The target is a DUF2470 domain-containing protein from Longimonas halophila, or possibly one domain of it. Its binding site spans two helical stretches and neighboring loops, where histidines lie among charged, polar and aliphatic side chains.

Target sequence: MHLRTTPAAPICFMHLRGLAISHRARSPYACRYMSFSTAAPRIINHMNEDHADALRLYVRAFSDAVPNGPVRMTGIDADTMTLHLASSDTTVRIPFDPPLESADDAHTRLVQMVQEARATLDDHDASAS

The starting design is a 90-residue minibinder: NEEELEEFVSKVITRVIEEAKKKGITDYEEIKELVEKVFDEVIEELGLKFSDEELERLLEFLYWLILDLLMMGVDESYWRKKWRKFKKNQ

In silico complex, binder last:
């Protein structure tokens, strides 16, 4: 396993299976030519259709709001996701820290943030008891 | 054909999930590398040939799906639902 951070020399080019798909996944054309406005509907639909529970977790962990009903994603860009709380008709904006480098990173970050949310909420509950 | 493609997808999913759980892999970049490794291995085993466009679509599909299966609390049958939708959008 070589470094995932951006080193001075990109060691990932020397991966043992370097002829594999990894260079396609890092294609600058895919990252550079797909804007968030083009990718956002697919990300939003995926989260709303399959991960409504995750959306509620994000509100609980990363905002002061209480999600007393359905939560839907209504927007996403490199800097924030936008969530709508139906019961209170309010909007919550949750920043990405750091911001997303491309739309290709959005799904992975949203998955990471579920784990962060669970850990945050477990720590809060343990501390408050 | 469609049966071969489903066999390919099923094998990649199964091997990645089994290995990630066995080794306790939770780092997202490590999971992505494992997906790529297994993806290539199964292509070679089955003798499959894909265009570059097909490879990119299949690999992205598997990245999203496997991360969801490992991290988002969906059950294993979820992949068949997503696979049916993926095929319809071809």
């Amino acid at each position: 396993m070589h470094l995932r951070t951006t080193p001075a020399a990109p060691i990932c080019f020397m991966h043992l299976r370097g002829l594999a798909i990894s260079h396609r996944a890092r294609s600058p054309y895919a990252c550079r030519y797909m804007s968030f406005s083009t990718a956002a509907p697919r990300i939003i639909n995926h989260m709303n259709e399959d991960h409504a529970d995750a959306l509620r977790l994000y509100v609980r962990a990363f905002s002061d709001a209480v999600p007393n009903g359905p939560v839907r994603m209504t927007g996403i860009d490199a800097d924030t996701m936008t969530l709508h709380l139906a019961s209170s008709d309010t909007t919550v904006r949750i920043p990405f820290d750091p911001p997303l480098e491309s739309a290709d990173d959005a799904h992975t970050r949203l998955v990471q943030m579920v784990q962060e949310a669970r850990a945050t909420l477990d720590d809060h509950d343990a501390s408050a008891s | 054909n469609e049966e071969e493609l489903e066999e390919f997808v099923s094998k990649v999913i199964t091997r990645v999930i089994e290995e990630a759980k066995k080794k306790g892999i939770t780092d997202y970049e490590e999971i992505k590398e494992l997906v790529e490794k297994v993806f290539d291995e199964v292509i070679e085993e089955l003798g499959l040939k894909f265009s570059d466009e097909e490879l990119e679509r299949l690999l992205e599909f598997l990245y999203w799906l496997i991360l969801d299966l490992l991290m988002m609390g969906v059950d294993e049958s979820y992949w068949r639902k997503k696979w049916r939708k993926f095929k319809k959008n071809q």

Its third helix lies across the site, flanked by contacts from the second and fourth. Each variant is built on the best design so far, called the reference, and replacements always refer to the binder. All structures and binding outcomes here are predicted by computation rather than measured.

The first variant, W64N, replaces a tryptophan that rests against target R42, I43, H46 and H107. Predicted binding is reduced. Asparagine reaches only H107, with which it forms a hydrogen bond, and the binder moves, losing its E60 salt bridge to target R42. One polar contact probably cannot make up for the broad indole surface.

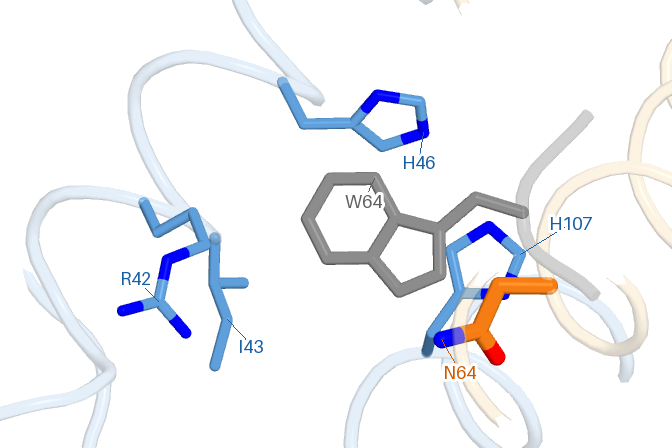
W64N beside target R42, I43, H46 and H107, with the old side chain gray, the new one orange and target residues blue. In every panel, a dashed line is a polar contact in that particular model; only those that persist from model to model count as bonds in the text.

D68N alters an aspartate that hydrogen-bonds to three target histidines, H46, H51 and H107. The replacement is predicted to be severely damaging, and the binder can no longer be placed reliably. Since the amide is nearly the same size, the histidines probably need the carboxylate's charge or its two accepting oxygens.

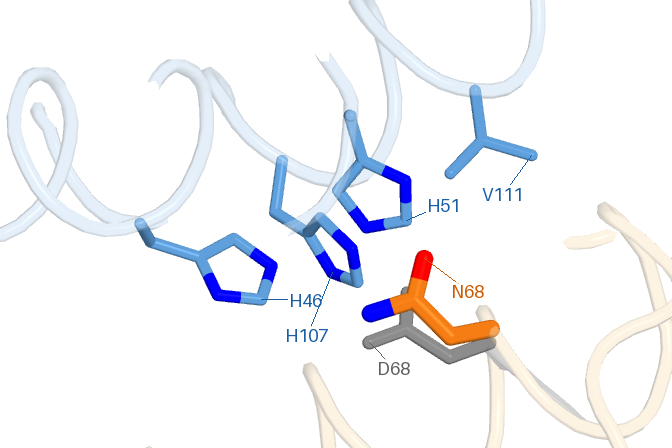
D68N with target H46, H51, H107 and V111.

In F50E+M71F+V74K, the original F50 has no stable target partner, and V74 only grazes target H51. M71 touches target V111, and its backbone hydrogen-bonds to Q115 and R118. This variant is superior by the score and becomes the reference. The binder repositions, F71 preserves the methionine's contacts, and K74 hydrogen-bonds to the backbone of target D50, while E50 stays unengaged. The new bond may help, but the three contributions cannot be separated.

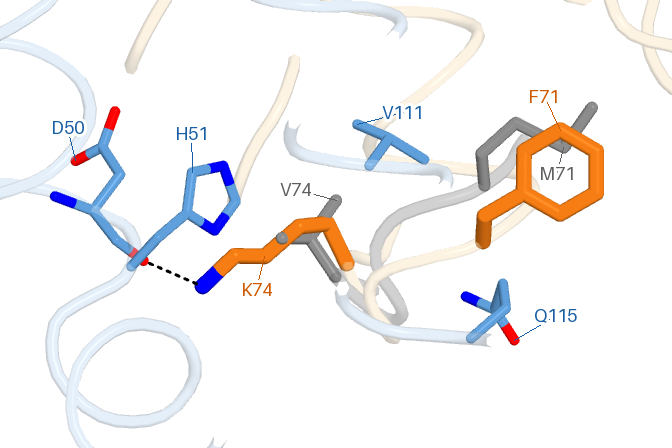
M71F and V74K with target D50, H51, V111 and Q115.

Y28P replaces a helix 2 tyrosine that lies against target T108 and Q112. The predicted effect is positive, and the proline is carried forward. It fits against target V111, Q112 and Q115. As the binder resettles, its K32 hydrogen-bonds to target T108 in place of Y63, and its T26 backbone takes over Q115 from F71. Proline is easily accommodated at the start of a helix, and its compact ring may allow a closer approach.

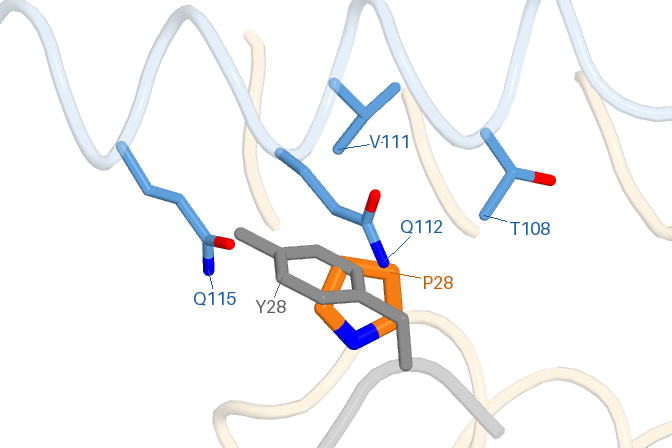
Y28P with target T108, V111, Q112 and Q115.

D52H+L55I+E60D changes a residue touching target M14, one without a lasting contact, and the salt-bridge partner of target R42, respectively. Predicted binding is essentially unchanged, so the reference stands. Despite some movement, H52 still meets M14 and D60 still pairs with R42, suggesting that either acid length will serve.

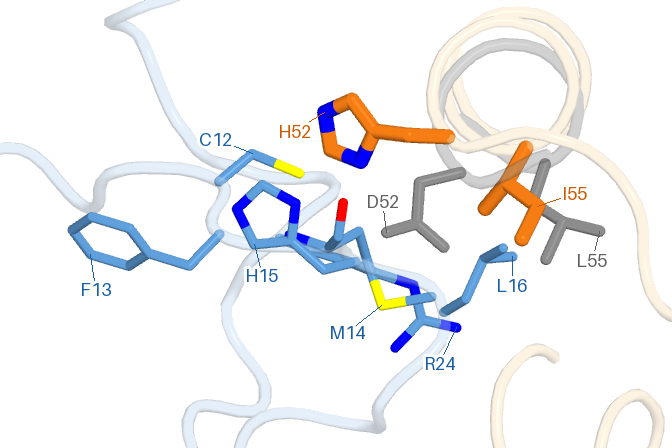
D52H and L55I near target C12 through L16 and R24.

F39L+F71Q+K82Q combines replacements at noncontacting F39, at F71 beside target V111, and at K82, which forms a salt bridge with target D50. The predicted effect is strongly negative. Q71 keeps V111 and hydrogen-bonds to Q115, while Q82 hydrogen-bonds to D50. However, the binder shifts, T26 loses its bond to target Q115, and P28 leaves V111 and Q115. Weaker hydrophobic packing, the lost charge or altered support within the binder could each contribute.

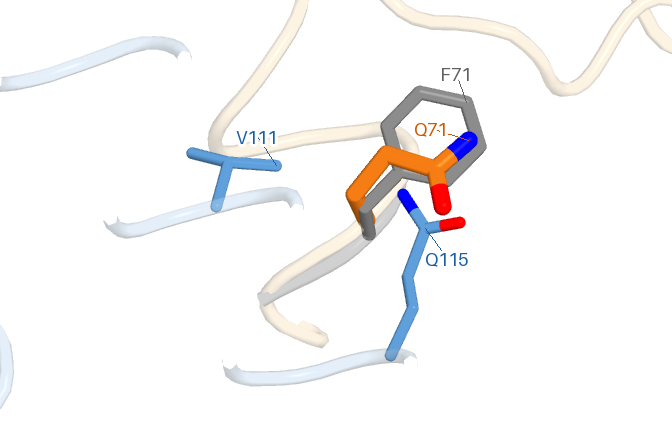
F71Q with target V111 and Q115.

E44Y acts on a helix 2 glutamate with no consistent target contact. It is predicted to be harmless but is not retained. Tyrosine also finds no partner, which probably explains the indifference.

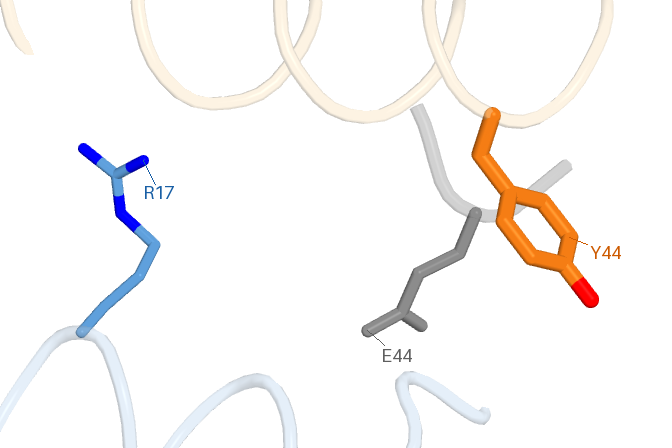
E44Y near target R17.

E56S+W64N+K82Q replaces the glutamate touching target F13, the broadly packed tryptophan, and the lysine paired with target D50. The variant is inferior by the score. S56 disengages, N64 contacts only H107, and Q82 hydrogen-bonds to D50. Binder K85 gains salt bridges to target E49 and D50, but Y78 loses its bond to D50. Given its effect alone, W64N probably accounts for at least part of the decline.

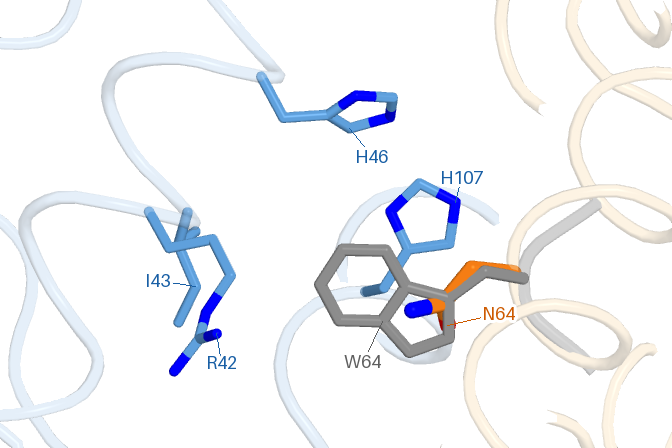
W64N with target R42, I43, H46 and H107.

E56N+Y78Q+K82Q alters the contact with target F13 and two helix 4 residues that hold target D50, by a hydrogen bond and a salt bridge. The combination is predicted to be harmful. N56 turns to target S27 and Y29, Q78 loses contact, and Q82 scarcely reaches D50. Binder K74 forms a salt bridge with D50, but that acid now also lies near binder D68. A poorer grip on D50, together with repulsion, is a plausible cause.

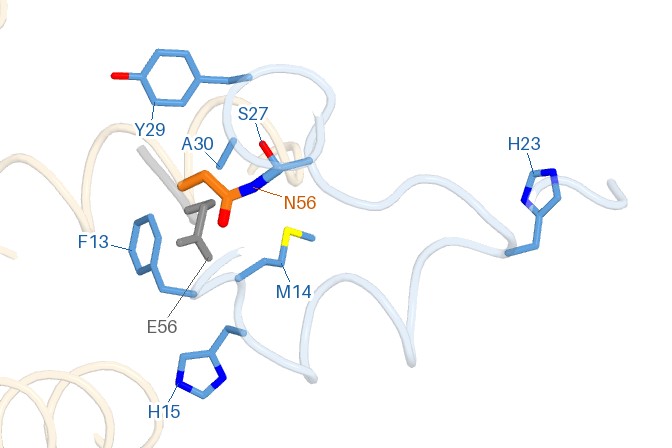
E56N near target F13, M14, H15, H23, S27, Y29 and A30.

In E29D+E36K+L55F, only E29 has a regular partner beforehand, target T108. These replacements are predicted to be tolerated, leaving the reference in place. The binder adjusts and D29 hydrogen-bonds to target Q112, while K36 and F55 remain unengaged. One peripheral contact seems to substitute for another.

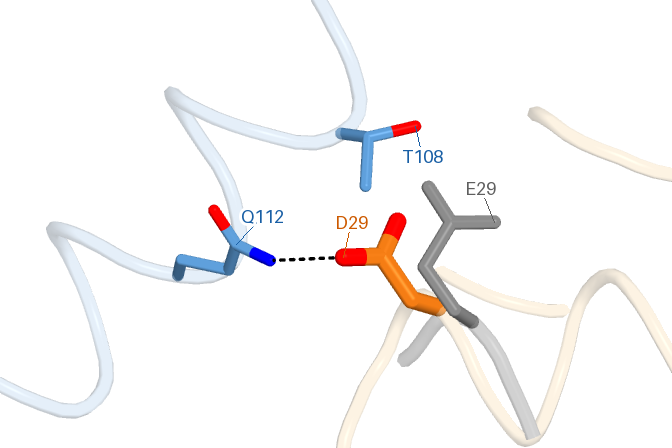
E29D with target T108 and Q112.

E29G+K32D+D68K replaces two residues that contact target T108 and the aspartate among the histidines. Predicted binding is greatly reduced, with no dependable arrangement of the complex. Reversing the charge at position 68 is a likely cause, given the result for D68N, although the other replacements may add to the damage.

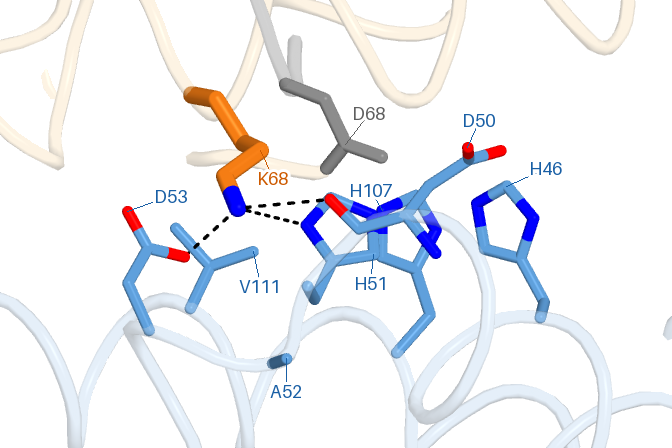
D68K with target H46, D50, H51, A52, D53, H107 and V111.

I43S changes a binder isoleucine that makes no persistent target contact. The predicted effect is neutral, and the reference is kept. Serine is equally unengaged, so the interface appears to ask little of this position.

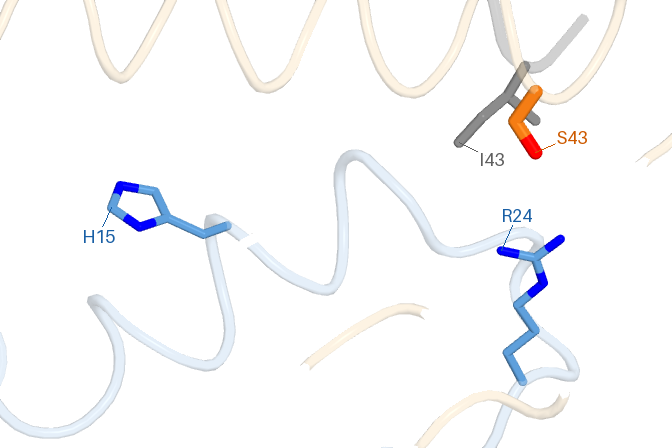
I43S near target H15 and R24.

E56M exchanges the glutamate beside target F13 for a hydrophobic chain of similar length. The variant is neither superior nor inferior by the score and is set aside. Methionine meets target C31 instead, suggesting that no particular contact is needed here.

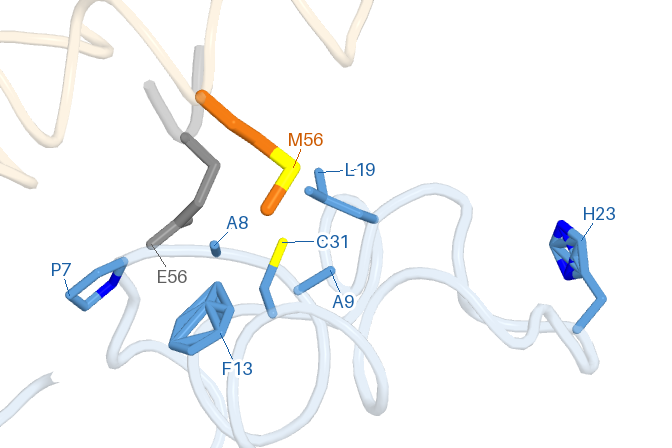
E56M near target P7, A8, A9, F13, L19, H23 and C31.

E29S shortens the glutamate resting on target T108. Predicted binding stays about level, and the reference remains. Serine only brushes T108 and Q112. Binder K32 releases T108, but Y63 and D27 gain hydrogen bonds to target T108 and Q112, respectively, which may compensate.

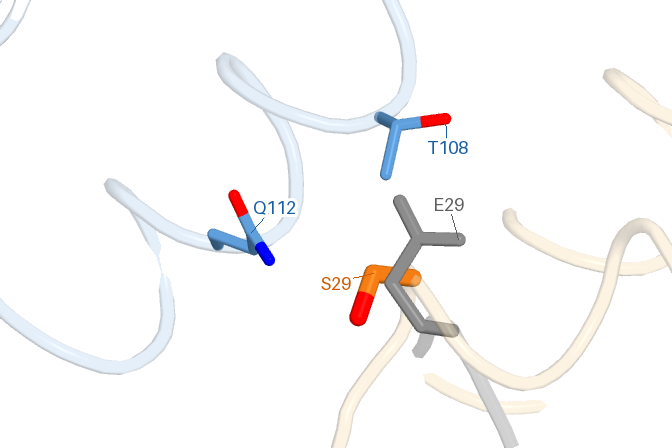
E29S with target T108 and Q112.

F39Q+I43V+D68E changes two noncontacting residues and lengthens the histidine-bound aspartate. The variant is far inferior by the score. E68 keeps hydrogen bonds to target H46 and H51 but loses H107, and as the binder moves, W64 loses target R42 and I43. The extra methylene probably disturbs the fit, so charge alone may not suffice. F39Q could also matter by weakening the binder's own packing.

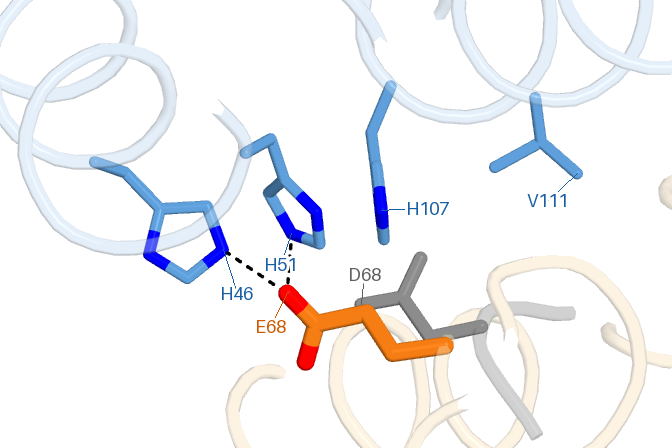
D68E with target H46, H51, H107 and V111.

E53D shortens a helix 3 glutamate that has no regular partner. It is predicted to be harmless and is not adopted. Both D53 and binder E56 form salt bridges with target R32, and the contacts do not explain why these bring no gain.

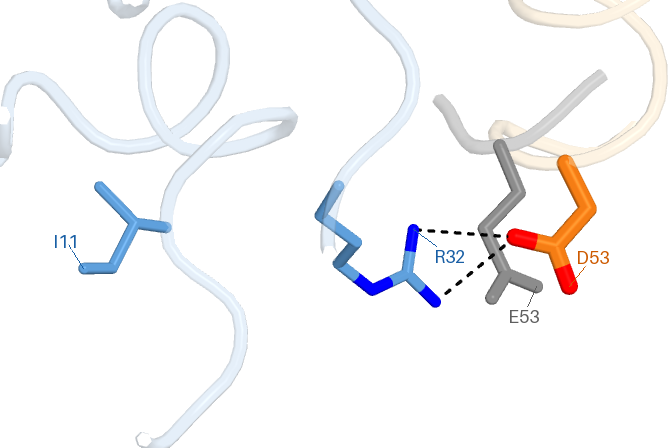
E53D with target I11 and R32.

E44D+E60M+L67I replaces an unengaged glutamate, the partner of target R42, and a leucine against target H107 and T108. Predicted binding is about the same, so the reference holds. D44 stays free, M60 hardly reaches R42, and I67 contacts H107 and V111. The R42 salt bridge appears dispensable in this setting.

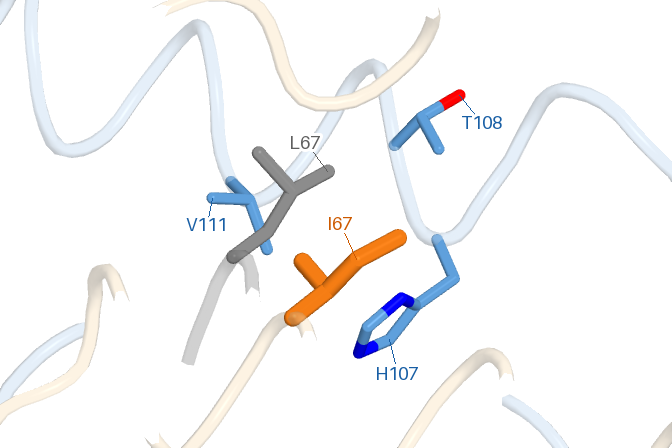
L67I with target H107, T108 and V111.

The best design overall carries Y28P+F50E+M71F+V74K. It is far superior to the start by the score, and its interface is predicted with confidence.

Final sequence: NEEELEEFVSKVITRVIEEAKKKGITDPEEIKELVEKVFDEVIEELGLKESDEELERLLEFLYWLILDLLFMGKDESYWRKKWRKFKKNQ

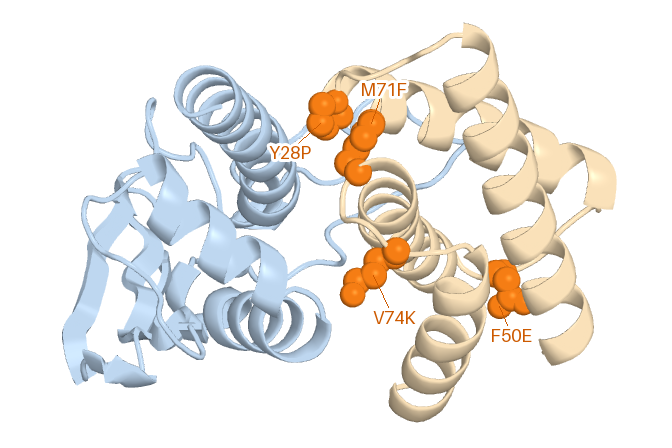
The whole final complex, with the target pale blue, the binder pale orange and side chains that differ from the start as orange spheres.

For this target, the predictions favor above all an aspartate at binder position 68, bridging target H46, H51 and H107. Beside it they favor a large aromatic at 64, covering target R42, I43, H46 and H107. Around target V111 they favor nonpolar packing, with proline at 28 and, on less direct evidence, leucine or isoleucine at 67 and phenylalanine at 71. Target D50 appears best served by hydrogen-bond donors and positive charge, supplied by binder K74, Y78 and K82, although none is tested alone.

The models argue against neutralizing the acid at 68 or placing a small polar residue at 64. Lengthening or reversing that acid, replacing F39 and removing the charge at 82 also warrant caution, though they appear only in combinations. Binder positions 29, 43, 44, 53, 56 and 60 accept some variety, and extra peripheral contacts do not by themselves improve predicted binding.